User: The target is an ArsR family transcriptional regulator from Caenispirillum bisanense.

Target sequence: MSMTGDPQTQVMADRLAALGHPTRITIVEHLAHCPEGLAVTALQEALGIPLSTLSHHLVKLVHCGIVSQHRNGRTLLCRVEAGVLADVSSRLSPAARPPDGEA

Starting minibinder: MKLIEVLKKRLEEAIKEKDRKELIKKIGKQQAKLWKAMDSEEDYSEEEMDELDELREKIFKLKASFMRENPGDWDKVFEEAEEEEKEQ

Here is the predicted structure of the unmutated complex.
């Protein structure tokens, strides 16, 4: 049986779907500029959106692994996972283009 | 009443909501309160901070699981709330 739906391709599809929203791209851009991470409230202030809306977007980004959250002392920080972004970029480069047809 | 017990009670009430959009909004409201509490300068003990962090993980997983099991245009729900805010 040929394998056309491998788990790594599904993971990549989930990551691309998460990035396919202007607000989520903006979140990732802010976090990329702060490798140490940003507090959720600092992100909310920078974006100017309701915190419940920000939490919706963060759920999607964290679930697919693009963003991580952790507690540093008393502060909840969000960070972008640079390795995951590198994986997405390398899979989508022209040199990595998948074949159109499979025999 | 401790904040954690209040948040847990409100979460249990929110998951009884039959309207999918209202359920997610109610859970999001409790999540926002939790995040503000964790980011605050309130003098929580180490044990209390661990409990808050554990609750954060549970709410996050619950919300993610619910959205996965109930496909819908959740982006549009929150986008409409943002547009209403910008009209003024």
């Amino acid at each position: 049986m040929s394998m056309t739906g491998d788990p790594q391709t599904q993971v990549m599809a989930d990551r691309l779907a998460a990035l396919g929203h202007p607000t989520r791209i903006t979140i990732v851009e802010h976090l990329a500029h702060c490798p140490e991470g940003l507090a959720v409230t600092a992100l909310q202030e920078a974006l100017g959106i309701p915190l419940s809306t920000l939490s919706h977007h963060l759920v999607k980004l964290v679930h697919c692994g693009i963003v991580s959250q952790h507690r540093n002392g008393r502060t909840l920080l969000c960070r972008v996972e640079a390795g995951v972004l590198a994986d997405v970029s390398s899979r989508l480069s022209p040199a990595a283009r998948p074949p159109d047809g499979e025999a | 009443m401790k904040l954690i017990e209040v948040l847990k009670k409100r979460l249990e009430e929110a998951i009884k909501e039959k309207d999918r959009k209202e359920l997610i909004k109610k859970i999001g409201k409790q999540q926002a309160k939790l995040w503000k509490a964790m980011d605050s300068e309130e003098d929580y003990s180490e044990e209390e901070m661990d409990e808050l962090d554990e609750l954060r993980e549970k709410i996050f997983k619950l919300k993610a699981s619910f959205m996965r099991e109930n496909p819908g245009d959740w982006d549009k729900v929150f986008e409409e709330a943002e547009e209403e805010e910008k009209e003024q």

Reply: Structures and binding changes alike come from a model's predictions for each variant, not from measurement.

User: What does W35Y do to the binder?

Reply: It scores above the starting design and becomes the parent. Trp35, in helix 2, rests against the target's Val40, Leu51, Ser55, Leu58 and Leu76. Tyr35 keeps all but Leu58 and adds a hydrogen bond to target Gln69, although the binder's Gln31 and Lys63 lose theirs to target Ser55. A ring tipped with a hydroxyl probably suits this hydrophobic patch and its polar edge.

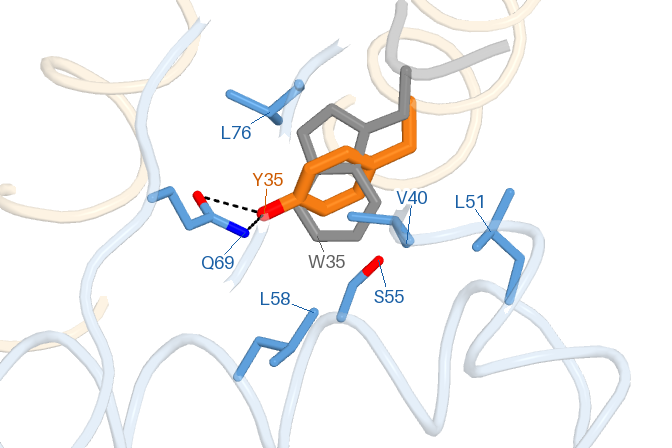
W35Y, with the old side chain gray, the new one orange, and target residues including Val40, Gln69 and Leu76 blue. The close-ups each come from a single predicted structure, whose polar contacts are dashed; the text goes by what most predictions agree on, which may be fewer bonds.

User: What about D75L?

Reply: This variant scores far below the parent. Asp75, in helix 4, forms salt bridges with the target's Arg24 and Lys60, hydrogen-bonds to its His56 and touches its His21. With leucine, the binder cannot be placed reliably, plausibly because a hydrocarbon side chain can replace none of those polar bonds.

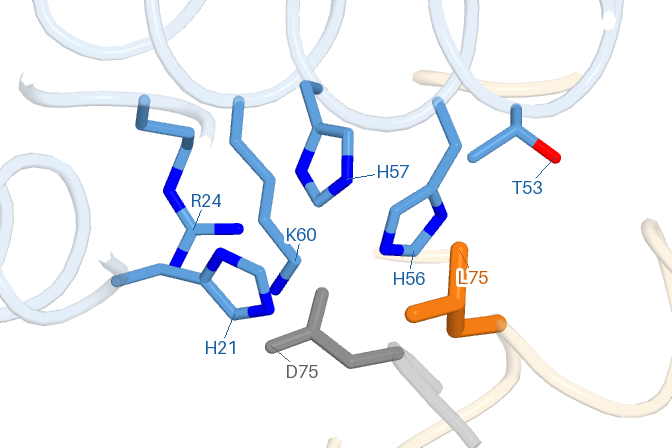
D75L near target His21, Arg24, His56 and Lys60.

User: And G28A with E42Q?

Reply: The pair is predicted to be helpful, and both are carried forward. In helix 2, Gly28 has no consistent contact, while Ala28 grazes target Ser52 and Ser55. In the following loop, Gln42 gives up Glu42's faint contact with target Arg74. Alanine may steady the helix, but neither mutation can be credited alone.

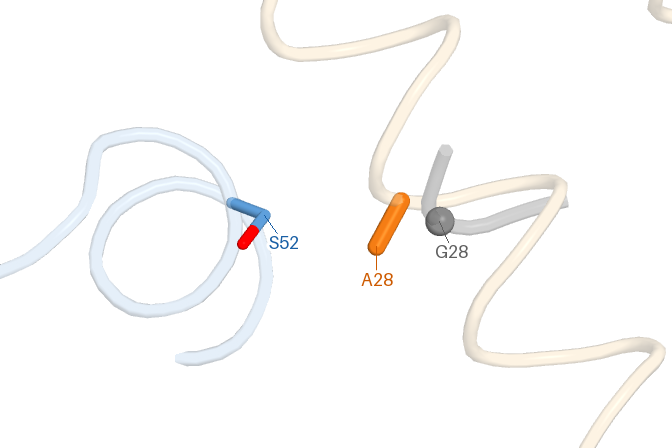
G28A beside target Ser52.

User: How does D75N fare?

Reply: It is predicted to be very harmful. Asp75's network with target Arg24, His56 and Lys60 gives way to a complex with no dependable arrangement. Asparagine is about the same size and can still hydrogen-bond, which suggests that the negative charge is what matters.

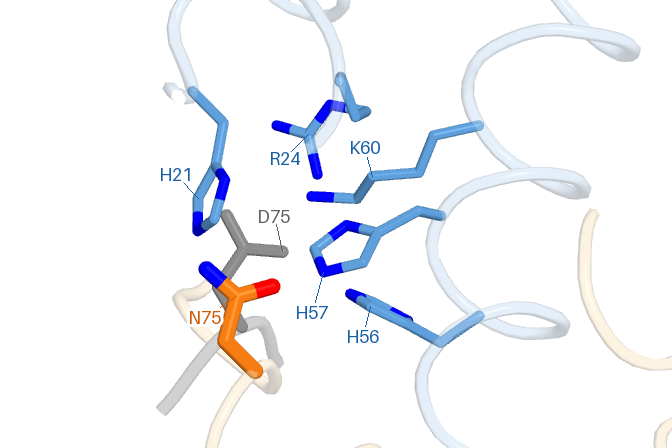
D75N overlaid on the parent's pose, near target Arg24, His56 and Lys60.

User: What happens with E82V?

Reply: It scores far below the parent. Here Glu82, in helix 4, lies against target Pro50 and Thr53 and hydrogen-bonds to the latter. Val82 makes no lasting contact, and gains elsewhere, including a hydrogen bond from binder Lys63 to target His56, do not compensate. Valine probably lacks both the reach and the polar tip needed.

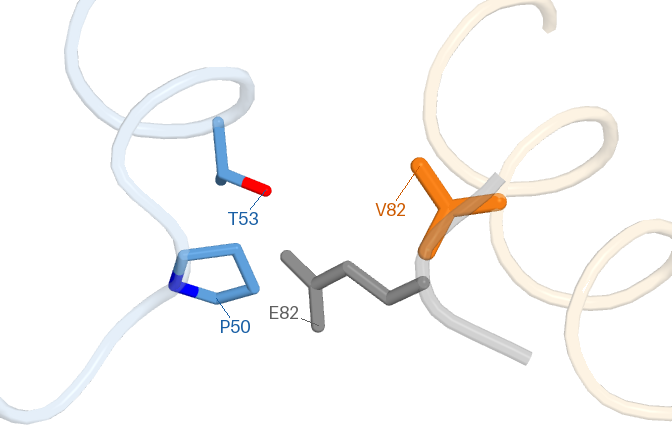
E82V with target Pro50 and Thr53.

User: What about M38R together with F60L?

Reply: The combination is predicted to be very harmful. Met38 in helix 2 contacts target Leu76, and Phe60 in helix 3 covers target Val59, Val62 and His63. The variant has no trustworthy placement. A charge beside a hydrophobic patch, the loss of a broad ring, or both could be responsible.

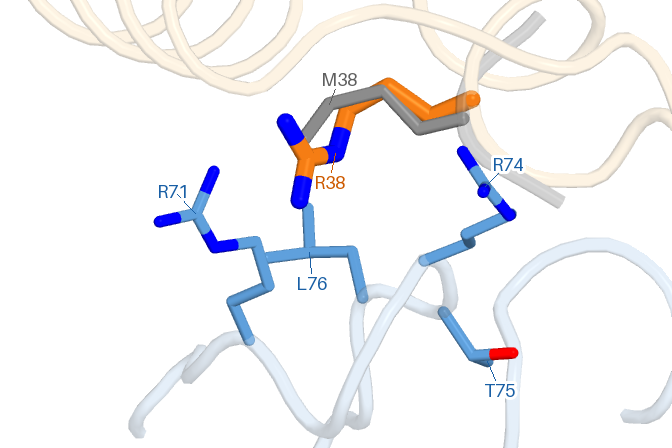
M38R near target Arg71, Arg74 and Leu76.

User: And D75R?

Reply: This scores far below the parent. Arginine puts a positive charge where Asp75 pairs with the target's positive Arg24 and Lys60, and the binder's position becomes uncertain. Repulsion may contribute, but the simplest explanation covering leucine, asparagine and arginine is the missing carboxylate.

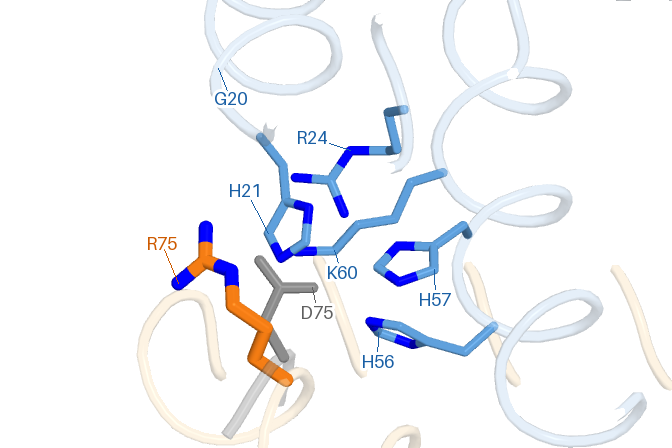
D75R superimposed on the parent's pose, with target His21, Arg24 and Lys60.

User: How do M49D and W74N do together?

Reply: They are predicted to be strongly harmful. Met49, in helix 3, lies along target Arg71 and Arg74, while Trp74, in helix 4, only brushes target His56. No reliable complex emerges to show new contacts. Replacing two large hydrophobic residues could cost packing at the interface or within the binder, and their effects cannot be separated.

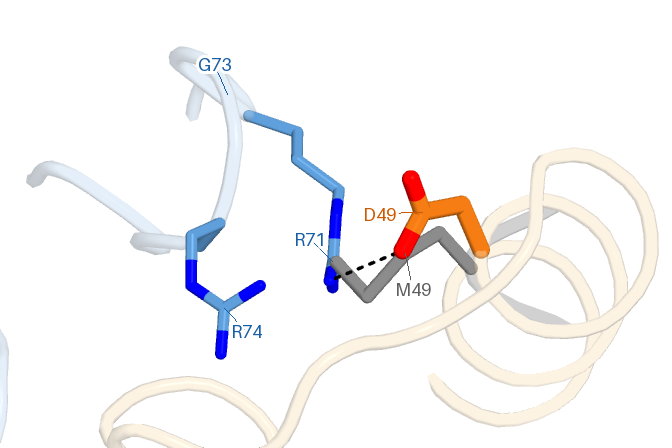
M49D beside target Arg71, Gly73 and Arg74.

User: What about E79K with E85R?

Reply: That variant scores far below the parent. Both glutamates are in helix 4 and make only light contact, Glu79 with target His21 and Glu85 with target Pro50 and Ser52, yet the variant has no convincing docked position. Reversing two charges may make this helix less compatible with the basic surface around target Arg24 and Lys60.

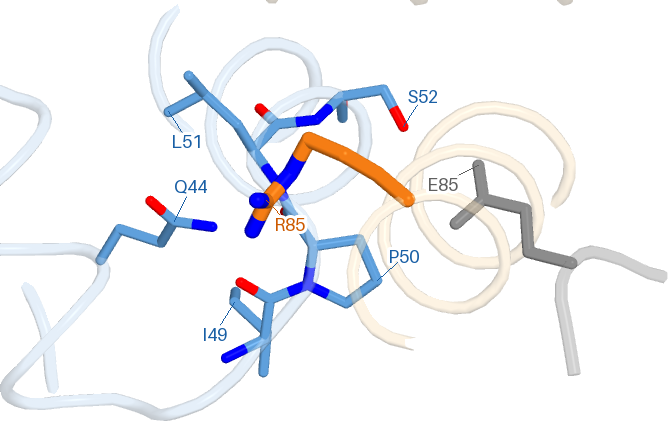
E85R overlaid on the parent's pose, near target Ile49, Pro50 and Ser52.

User: What does Q31L do?

Reply: It is predicted to be helpful and joins the parent. Leu31, in helix 2, sits against target Ser55 just as Gln31 does. Hydrogen bonds appear from the binder's Ala28 backbone to that serine and from its Lys63 to target His56, while binder Phe60 and Met67 lose contact with target His63 and Val59, respectively. Leucine favors helices and may seat this one better.

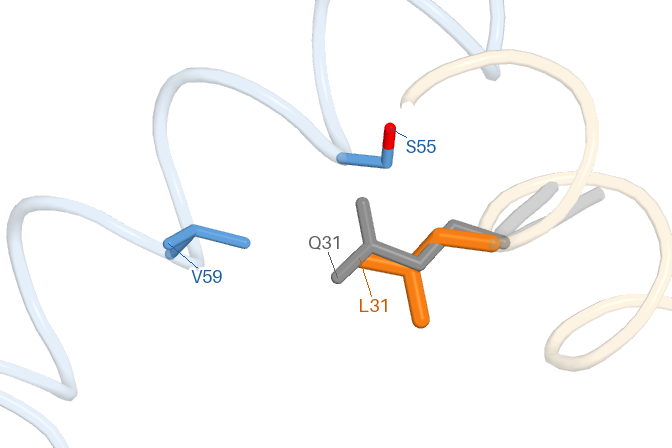
Q31L with target Ser55 and Val59.

User: And M67I with E85Y?

Reply: This variant scores above the parent and replaces it. In helix 3, Met67 skims target Val59, whereas Ile67 has no regular partner. Glu85 touches only target Pro50, but Tyr85 spreads over the target's Gly48, Ile49 and Pro50. Binder Gln42 also gains a backbone hydrogen bond with target Arg74. The ring's wider coverage is a plausible cause, though no variant isolates it.

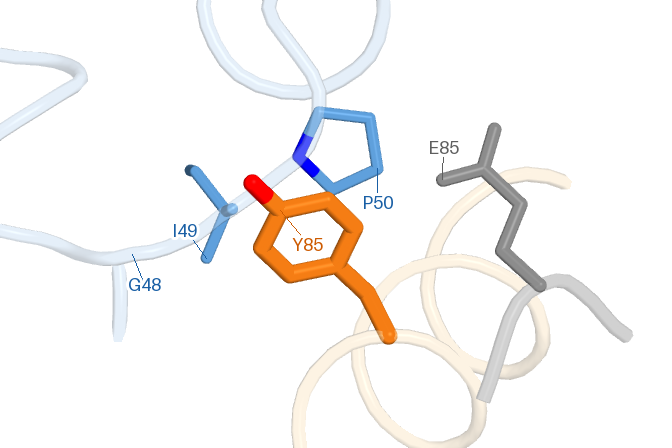
E85Y by target Gly48, Ile49 and Pro50, with the old binder overlaid on the new pose.

User: How about S45T?

Reply: It is predicted to be harmless, scoring about level with the parent, which stays as it is. Neither serine nor threonine at this loop position holds a contact with the target. Binder Lys63 loses its packing against target His56, with little apparent consequence.

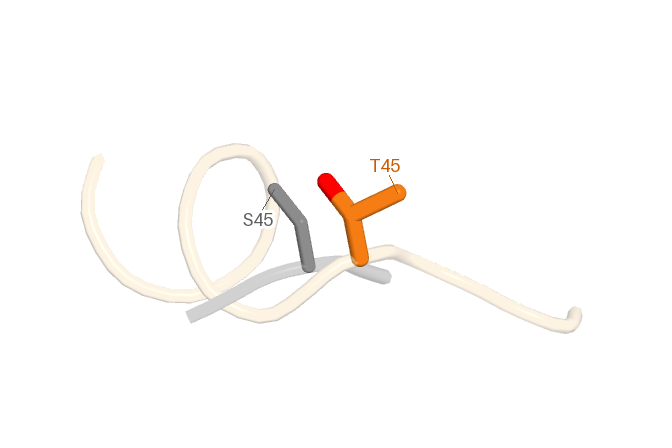
S45T, with no target residue near enough to draw.

User: What happens with E82D?

Reply: It scores far below the parent. In the current parent, Glu82 hydrogen-bonds to target Thr23 and touches target Ile49. Asp82 instead meets target Pro50 and bonds to target Ser52, while the binder's Ala28, Tyr35 and Met38 each lose a packing contact. The charge is unchanged, so this result, like the valine one, points to a need for reach.

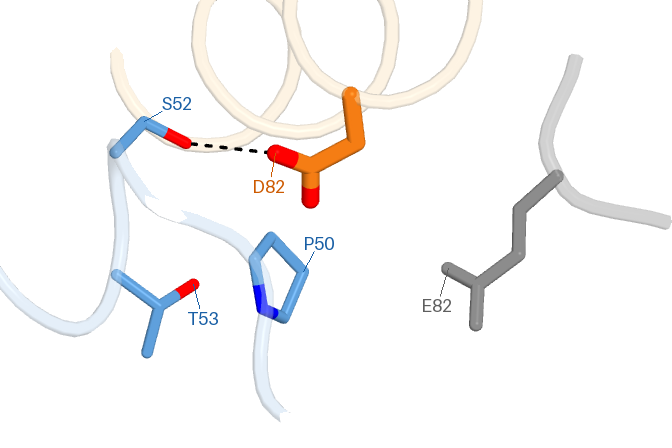
E82D by target Pro50, Ser52 and Thr53, with the old binder overlaid on the new pose.

User: And I24S?

Reply: The mutation is predicted to be harmful. Neither Ile24 nor Ser24, in helix 2, engages the target, so direct contacts do not explain it. Elsewhere, binder Tyr35 loses target Leu58 and binder Ile67 gains target Lys60. Isoleucine may support the binder's own fold.

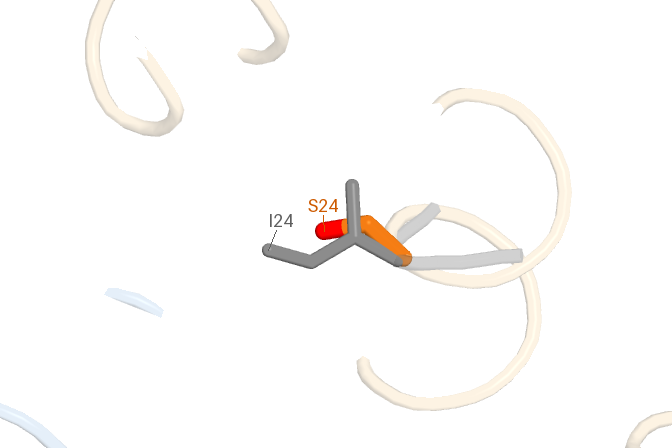
I24S, with no target residue within drawing distance.

User: What does E79L do?

Reply: It scores below the parent. Glu79 now hydrogen-bonds to target His21, and Leu79 keeps no stable contact. Losing that bond, or a negative charge near the target's basic patch, probably accounts for the drop.

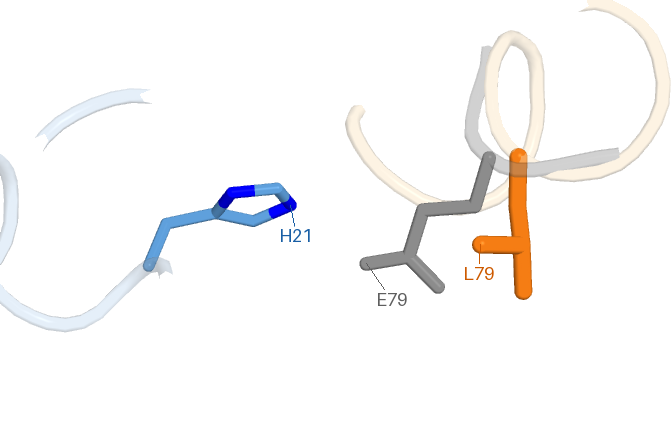
E79L beside target His21.

User: What about A32G with W74F?

Reply: Together they are predicted to be harmful. Ala32, in helix 2, nestles against target Leu51 and Ser52, while Gly32 only grazes target Leu51 and Ser55. Phe74 brushes target His56 much as Trp74 does. Glycine removes a packing methyl group and tends to loosen helices, but the smaller ring at position 74 could also matter.

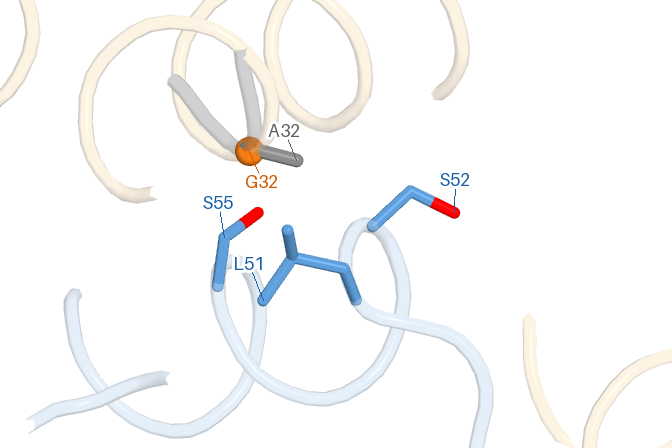
A32G with target Leu51, Ser52 and Ser55.

User: How does E46Y fare?

Reply: It scores about the same as the parent and is not kept. Glu46, in helix 3, forms a salt bridge with target Arg71. Tyr46 rests on target Gly73 instead, and binder Gln42 loses its backbone bond with target Arg74. The new packing may offset the losses, or those bonds may contribute little.

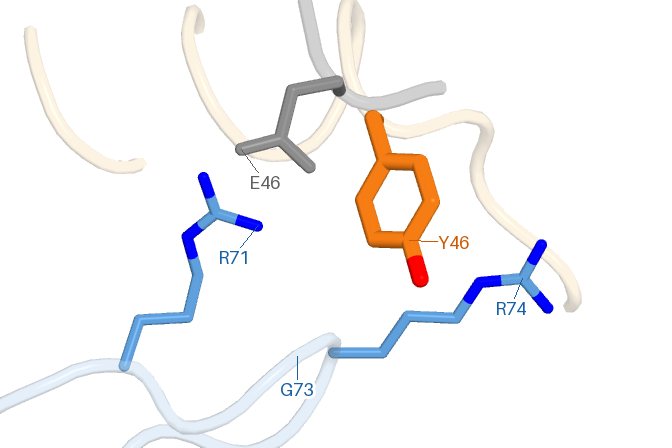
E46Y near target Arg71, Gly73 and Arg74.

User: And D53S?

Reply: It is predicted to be harmless but brings no gain, so Asp53 stays. This helix 3 aspartate lies against target Arg71 and forms a salt bridge with it, whereas Ser53 hardly reaches it. Binder Met49 gains a backbone hydrogen bond to that arginine. The binder's Glu46 and Asp50 also pair with it, which may make one bridge dispensable.

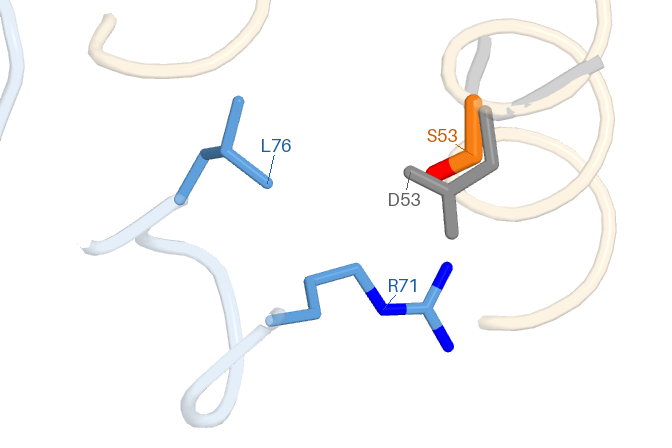
D53S with target Arg71 and Leu76.

User: Which design comes out best overall?

Reply: The one carrying G28A, Q31L, W35Y, E42Q, M67I and E85Y. It scores far above the starting design, and its interface is predicted with confidence.

Its sequence: MKLIEVLKKRLEEAIKEKDRKELIKKIAKQLAKLYKAMDSEQDYSEEEMDELDELREKIFKLKASFIRENPGDWDKVFEEAEEEYKEQ

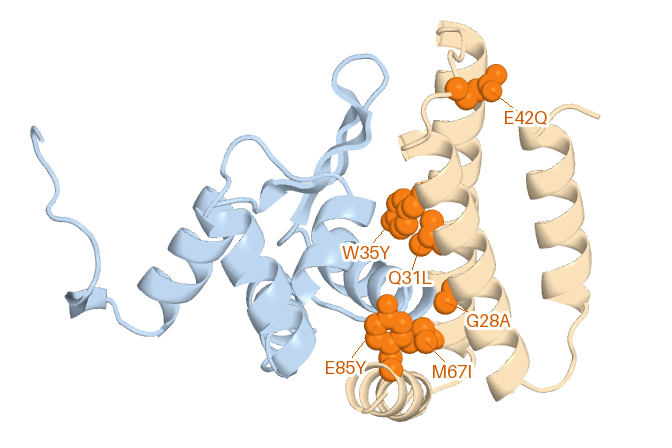
The whole final complex, with the target pale blue, the binder pale orange and the side chains that differ from the start as orange spheres.

User: What does this target want from a binder?

Reply: The predictions favor an acidic face on binder helix 4. The clearest preference is for Asp75, which pairs with target Arg24 and Lys60. Position 82 appears to need glutamate's length, and Glu79 is preferred to leucine beside target His21. Binder Phe78 adds packing against target Thr53 and His56, and Tyr85, part of a helpful pair, covers the target loop from Gly48 to Pro50.

On helix 2, they favor Tyr35, with its ring against target Val40, Leu58 and Leu76 and a hydrogen bond to target Gln69. They also favor Leu31 at target Ser55, with small alanines at binder positions 28 and 32, though the evidence for those alanines comes from paired mutations. The same caution applies to keeping the binder's hydrophobic Met38, Met49, Phe60 and Trp74.

The predictions argue against removing the charge at binder position 75, shortening residue 82, making 79 and 85 both positive, or swapping Ile24 for serine, even though it lies off the interface. There appears to be more freedom at binder positions 45, 46 and 53, where each single mutation tried leaves predicted binding about unchanged.